Designing a minibinder against a DUF1934 protein

A lone tyrosine stands out at the binding site of the DUF1934 domain-containing protein from Clostridiaceae. It is the only aromatic residue in a patch of strands and helix rich in isoleucine and leucine. The binder is a helical miniprotein of 70 residues. All structures and binding outcomes described here are computed predictions, not measurements.

Target sequence: MSTLKAKKIIDTIDKGIELNPTTIEFKHTEKLIVDGAFEEVETIKALKVLIYLEDSSNKIVIDSKTQGTSYSTDKYKMIANKDADIEINPKEAIEFKCLEGHMKVTATYPIQIENTICGYMCDLERVD

Starting binder sequence: DNEAIIAENTRLYRELKAQADPNNRKLRIALKTFKDLIDDMKEDPENIGIIAILAAILVAFLKVLIAQSQ

Backbone model:
Amino acid sequence: MSTLKAKKIIDTIDKGIELNPTTIEFKHTEKLIVDGAFEEVETIKALKVLIYLEDSSNKIVIDSKTQGTSYSTDKYKMIANKDADIEINPKEAIEFKCLEGHMKVTATYPIQIENTICGYMCDLERVD
Amino acid sequence: DNEAIIAENTRLYRELKAQADPNNRKLRIALKTFKDLIDDMKEDPENIGIIAILAAILVAFLKVLIAQSQ
Repeated sequence: MSTLKAKKIIDTIDKGIELNPTTIEFKHTEKLIVDGAFEEVETIKALKVLIYLEDSSNKIVIDSKTQGTSYSTDKYKMIANKDADIEINPKEAIEFKCLEGHMKVTATYPIQIENTICGYMCDLERVD
Repeated sequence: DNEAIIAENTRLYRELKAQADPNNRKLRIALKTFKDLIDDMKEDPENIGIIAILAAILVAFLKVLIAQSQ
């Protein structure tokens, strides 16, 4: 019963998001057919997500130069629930502003149990 | 392998709980959720990979909250 286990994971993702929710908005372009021709329409998609810094693996740290520049590469991530419908391989960059800065989604991974998508995890890059 | 994953997360839970302000509601909820995920690893080893990813997210969040609450 994959659906029962999937429900548990879906609920955990929702609980995680509710601990510190961030609403993000980004542009989403849809193509419409008008009189046999494509016309692009921009819309704004809004999602409630959890943004966090990944716990660094310190293994990159190291003892090179200065006091170990281990954490010099901050890596932001976000998690969204199953209804976010984030494109896995979008043609257009997904960018948004939040309290942590201006972010660009660099990768999107579905959280799946068998054939059930439970949520999405994204890598973020802060763009200045 | 599963036992090692569960043991490491249990160690992290104890360490983070010891650092957390017991009066902070967000920390209590996050710690409870983390503990429940560890129990889920024991009860649903077939999905331990996904559960461990969610646990890692909670650990990262807990570390931030603890650092901010100093």

At the start, the binder's third helix lies against that tyrosine, Tyr52, while its second helix runs along target Lys8, Thr12 and Leu19. Each variant makes one substitution in the running best, initially the starting design, and is compared with it.

Can I order glutamate in place of Asp40 without worrying about losing binding? No, binding is predicted to drop. Asp40, on the binder's second helix, rests against target Lys8 and forms a salt bridge with it, whereas the glutamate variant cannot be placed reliably on the target. The charge is the same, so the extra length may put the carboxylate out of position.

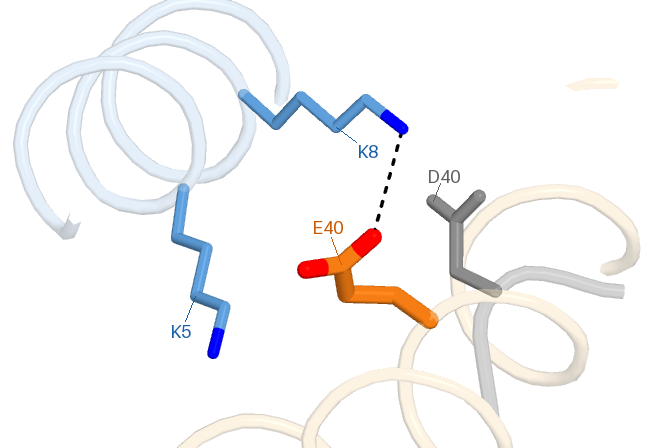
Glutamate (orange) in place of binder Asp40 (gray), with target Lys5 and Lys8 in blue. These views use one predicted model apiece and draw its polar contacts as dashes; only those that persist from model to model count as bonds in the text.

If valine in place of Ala30 were adopted, would it be worth keeping? Not especially; predicted binding barely changes, and alanine stays. Ala30, on the binder's second helix, only grazes target Leu19. With valine the binder sits differently, and the larger side chain finds no lasting partner.

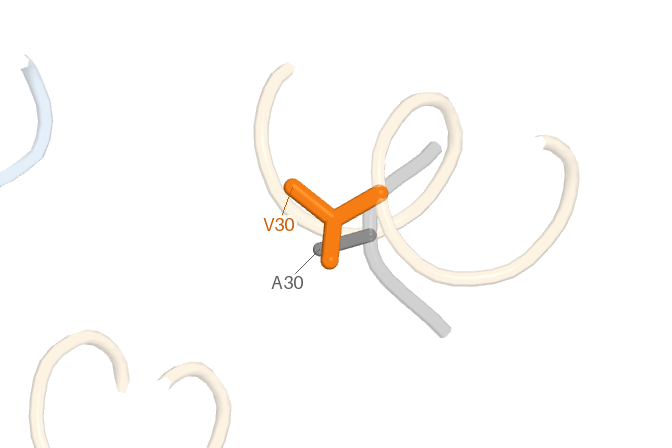
Valine in place of binder Ala30, with the old binder laid onto the new pose and no target residue near enough to draw.

Is the variant with phenylalanine in place of Leu54 worth synthesizing if my goal is tighter binding? No, it is expected to bind worse. Leu54 reaches from the binder's third helix to target Ile9, Thr12 and Ile13, and with phenylalanine no dependable bound arrangement emerges. Both side chains are hydrophobic, which suggests that the broad, rigid ring is a poor shape for this space.

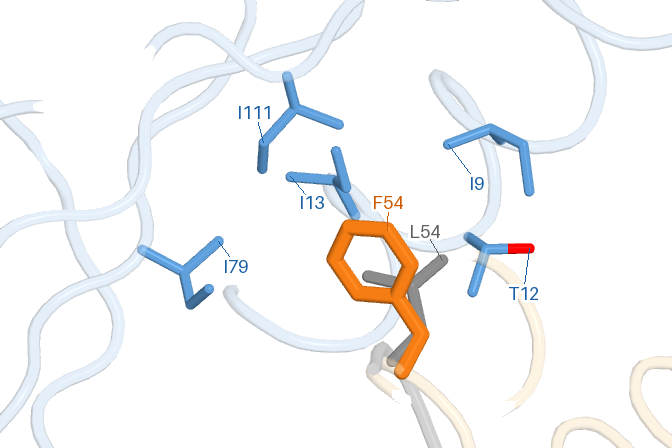
Phenylalanine in place of binder Leu54, with target Ile9, Thr12, Ile13, Ile79 and Ile111.

In the computational model, does phenylalanine in place of Lys63 tighten or loosen the complex? It loosens it. Lys63, on the binder's third helix, just brushes target Asp55, and the variant's position on the target is uncertain. A positive charge may suit that acidic neighbor better than an aromatic ring, though so faint a contact explains little.

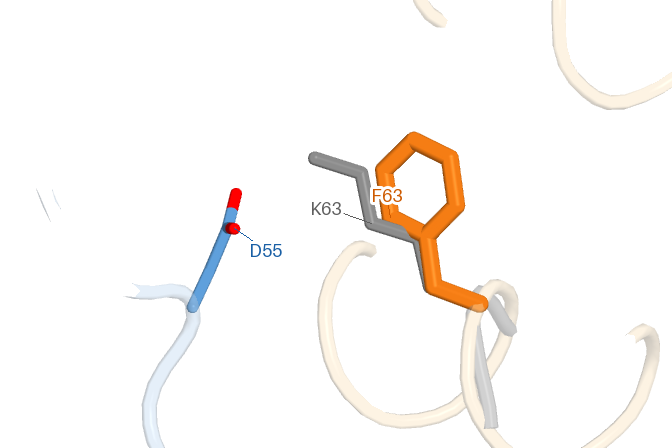
Phenylalanine in place of binder Lys63 near target Asp55, with the variant laid onto the earlier design's pose.

Can I order alanine in place of Ile57 without fear of losing binding? Yes, predicted binding improves greatly, and this variant becomes the running best. Either side chain at this position on the binder's third helix lies against target Tyr52, so no new partner accounts for the gain. Plausibly the branched isoleucine crowds the tyrosine, while a methyl group keeps the contact and lets the helix settle.

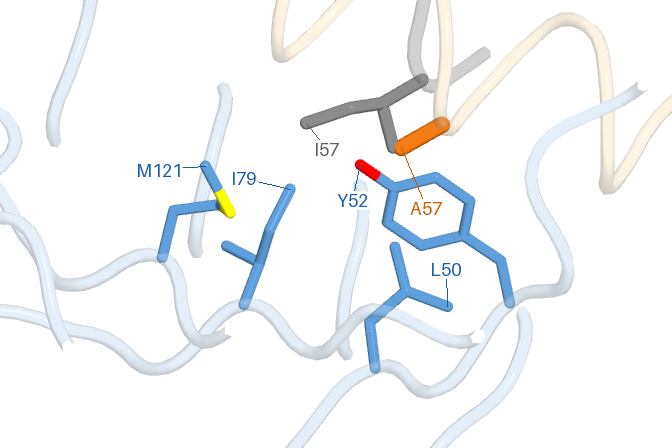
Alanine in place of binder Ile57, with target Leu50, Tyr52, Ile79 and Met121.

If tryptophan in place of Ala57 were adopted, would it be worth keeping? No, modelled binding declines, so alanine remains. Where alanine meets target Tyr52, tryptophan also reaches Gly16, Leu50 and Ile79, but the binder shifts and its Leu54 loses target Thr12. Together with the isoleucine result, this suggests that bulk here disturbs the seating of the helix, even when it touches more of the target.

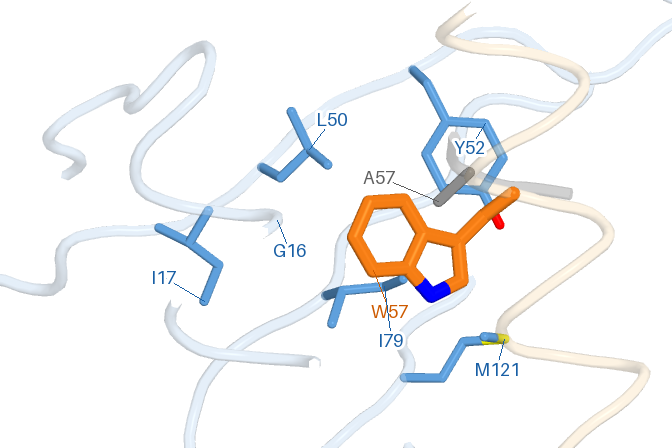
Tryptophan in place of binder Ala57, with target residues including Gly16, Leu50, Tyr52 and Ile79.

Is the variant with isoleucine in place of Leu54 worth synthesizing for tighter binding? No, its predicted binding is worse. Isoleucine on the binder keeps the contacts with target Ile9 and Ile13 but gives up Thr12. It is the same size as leucine and branches closer to the backbone, so shape again seems to matter at this position.

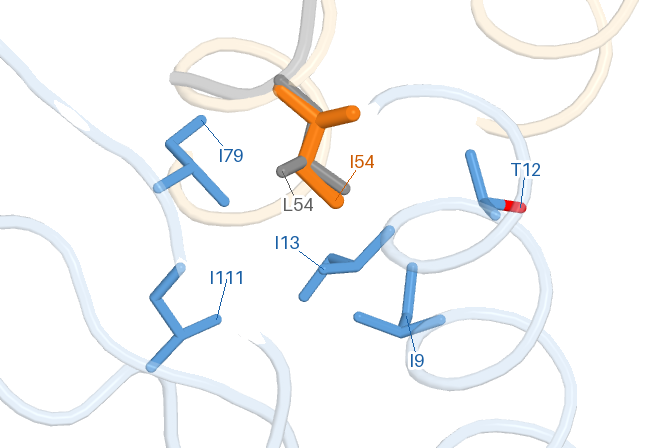
Isoleucine in place of binder Leu54, with target Ile9, Thr12, Ile13, Ile79 and Ile111.

Does tryptophan in place of Ala56 tighten or loosen the modelled complex? It loosens the complex. Ala56, on the binder's third helix, skims target Tyr52, and tryptophan makes no consistent contact at all. Elsewhere, binder Lys26 comes to rest on target Leu19 while binder Leu54 parts from target Thr12, so the cost may be indirect.

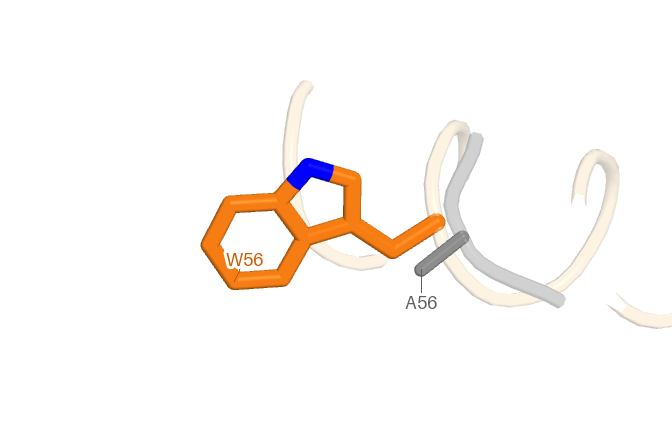
Tryptophan in place of binder Ala56, with no target residue close enough to draw.

Can I order glycine in place of Asp40 without worrying about binding? No, binding is expected to fall. The binder loses both its packing and its salt bridge with target Lys8 at this position, and glycine also tends to destabilize helices. Since glutamate fares poorly too, the lysine appears to favor an acid with the reach of aspartate.

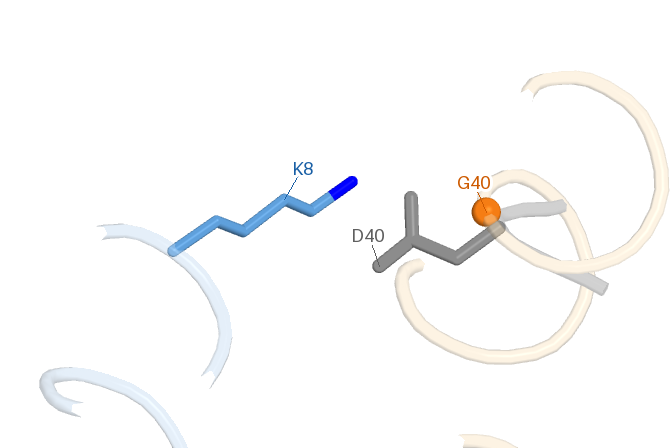
Glycine in place of binder Asp40, with target Lys8.

If glycine in place of Ala60 were adopted, would it be worth keeping? No, computed binding declines with it. Ala60, on the binder's third helix, sets its methyl group against target Tyr52, whereas glycine only grazes target Leu53. A salt bridge gained between binder Glu46 and target Lys5 does not make up the difference. The missing methyl and a more flexible helix could both contribute.

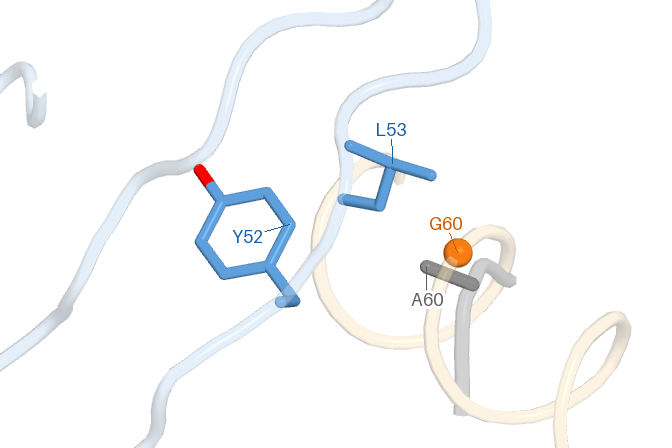
Glycine in place of binder Ala60, with target Tyr52 and Leu53.

Is the variant with isoleucine in place of Ala30 worth making if I want tighter binding? No, it is predicted to bind worse. Isoleucine turns the binder's glancing contact with target Leu19 into proper packing, but the binder moves. Valine also alters the pose, so a branched hydrophobic side chain may be hard to fit here without disturbing the rest of the interface.

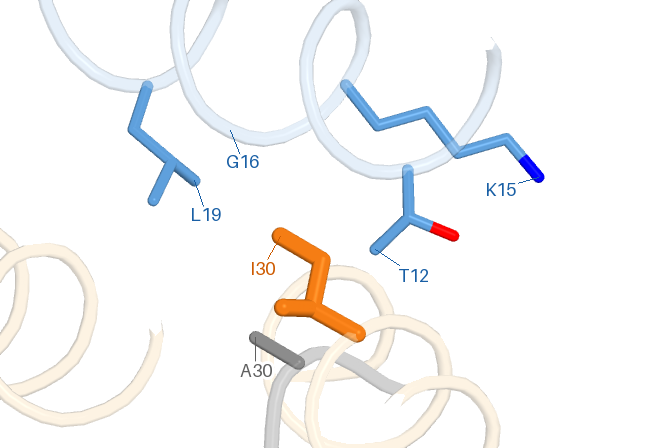
Isoleucine in place of binder Ala30, with target Thr12, Lys15, Gly16 and Leu19 and the old binder laid onto the new pose.

In the computational model, does tyrosine in place of Asp44 tighten or loosen the complex? It tightens it, and tyrosine joins Ala57 in the running best. Asp44, in the loop between the binder's second and third helices, leans on target Lys5 and forms a salt bridge with it. Tyrosine instead lies against target Thr3 and Leu4. Binder Asn47 moves from target Ile113 to Leu4, and binder Ile51 now meets Leu4 too. Covering this hydrophobic residue probably repays more than the lost salt bridge, which has to compete with water.

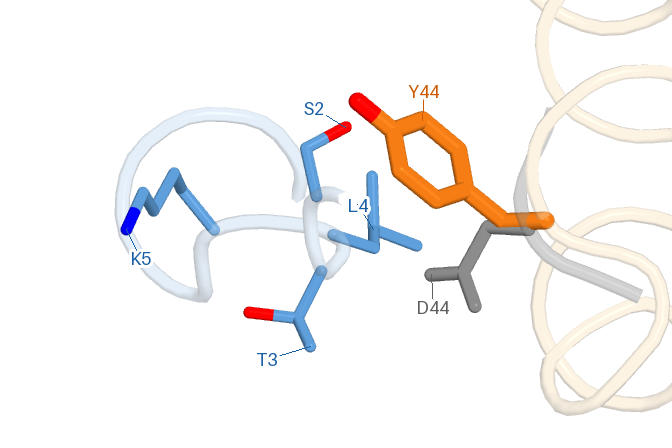
Tyrosine in place of binder Asp44, with target Ser2, Thr3, Leu4 and Lys5.

Can I order lysine in place of Leu54 without risking binding? No, predicted binding drops sharply. The binder's leucine nestles against target Ile9, Thr12 and Ile13, and the lysine variant finds no convincing way to dock. The likely reason is the cost of burying a charge among largely nonpolar side chains.

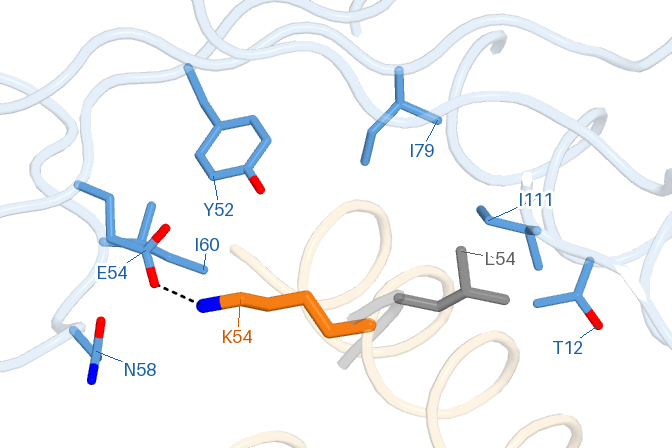
Lysine in place of binder Leu54, with target residues including Thr12, Tyr52, Ile79 and Ile111.

If valine in place of Ile51 were adopted, would it be worth keeping? Not especially; modelled binding is about the same, and isoleucine stays. Ile51, on the binder's third helix, rests on target Leu4, which the shorter valine hardly reaches. That contact seems to contribute little on its own.

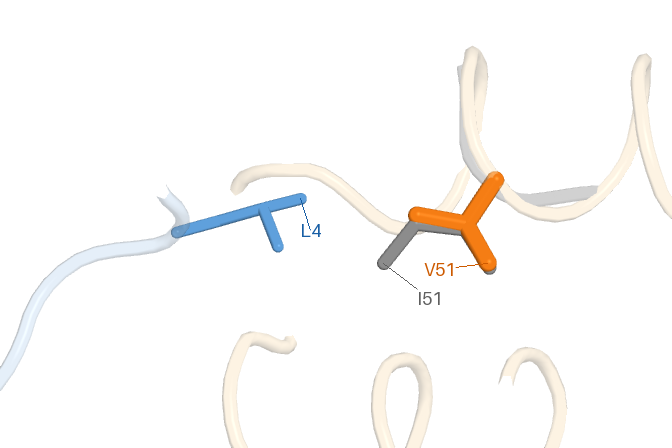
Valine in place of binder Ile51, with target Leu4.

Is the variant with threonine in place of Phe61 worth synthesizing if my goal is tighter binding? Yes, it is predicted to bind better, and it becomes the running best. Phe61, on the binder's third helix, presses against target Leu19 and Asn20, while threonine only brushes these and Leu50. Binder Ala30 now settles onto Leu19, although binder Leu54 loses target Thr12. Removing the ring may let the second helix approach Leu19, but the contacts alone do not establish the cause.

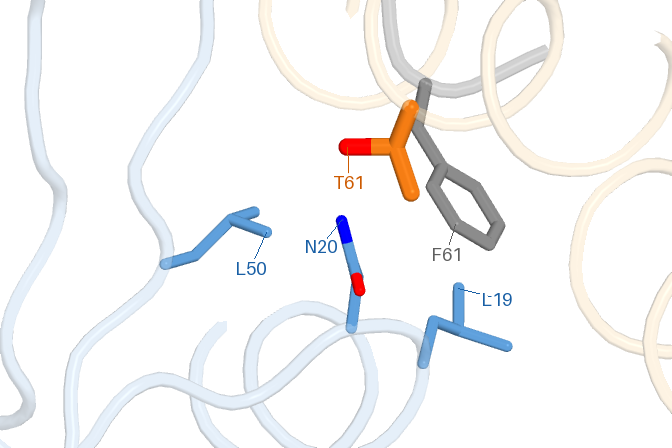
Threonine in place of binder Phe61, with target Leu19, Asn20 and Leu50.

Does aspartate in place of Ala30 tighten or loosen the modelled complex? Neither; predicted binding is about the same, so alanine stays. Both side chains lie against target Leu19. Binder Thr61 gains packing with target Leu19 and Leu50, as does binder Leu62 with Leu19. Meanwhile binder Ile29 and Thr33 leave target Lys15, and binder Ile50 leaves target Ile113. These gains and losses may roughly cancel.

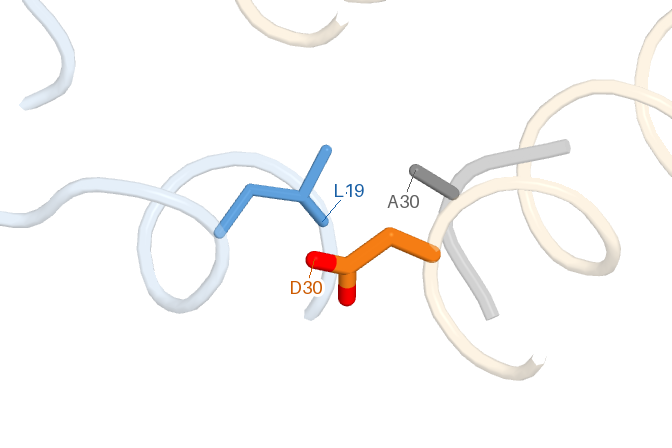
Aspartate in place of binder Ala30, with target Leu19.

The best design overall carries alanine in place of Ile57, tyrosine in place of Asp44 and threonine in place of Phe61. Its predicted binding is far better than that of the start, and its interface is modelled with confidence.

Final binder sequence: DNEAIIAENTRLYRELKAQADPNNRKLRIALKTFKDLIDDMKEYPENIGIIAILAAALVATLKVLIAQSQ

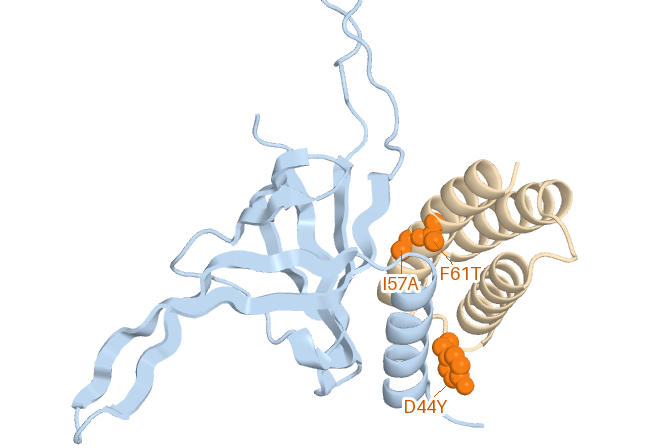
The whole final complex, with the target pale blue, the binder pale orange and the side chains that differ from the start as orange spheres.

What does this target want from a binder? The predictions favor small side chains facing target Tyr52. Alanine at binder position 57 brings the largest gain and beats both isoleucine and tryptophan, while at position 60 it beats glycine. Nearby, position 61 does better with threonine than phenylalanine. The predictions also favor leucine at binder position 54 against target Ile9 and Ile13, aspartate at 40 beside target Lys8, and tyrosine at 44 over target Thr3 and Leu4. In the final model, binder Ile50 and Ile53 add hydrophobic packing on the target's strands, Asp36 also pairs with target Lys8, and Lys26 hydrogen bonds to the backbone of target Leu19, though no variant tests these positions.

On the binder, the predictions tolerate valine at 51 and valine or aspartate at 30. They argue against isoleucine at 30, the aromatic substitutions tried at 56 and 63, and lengthening or removing the acid at 40. They also disfavor reshaping the leucine at 54 and, most strongly, replacing it with a charged lysine.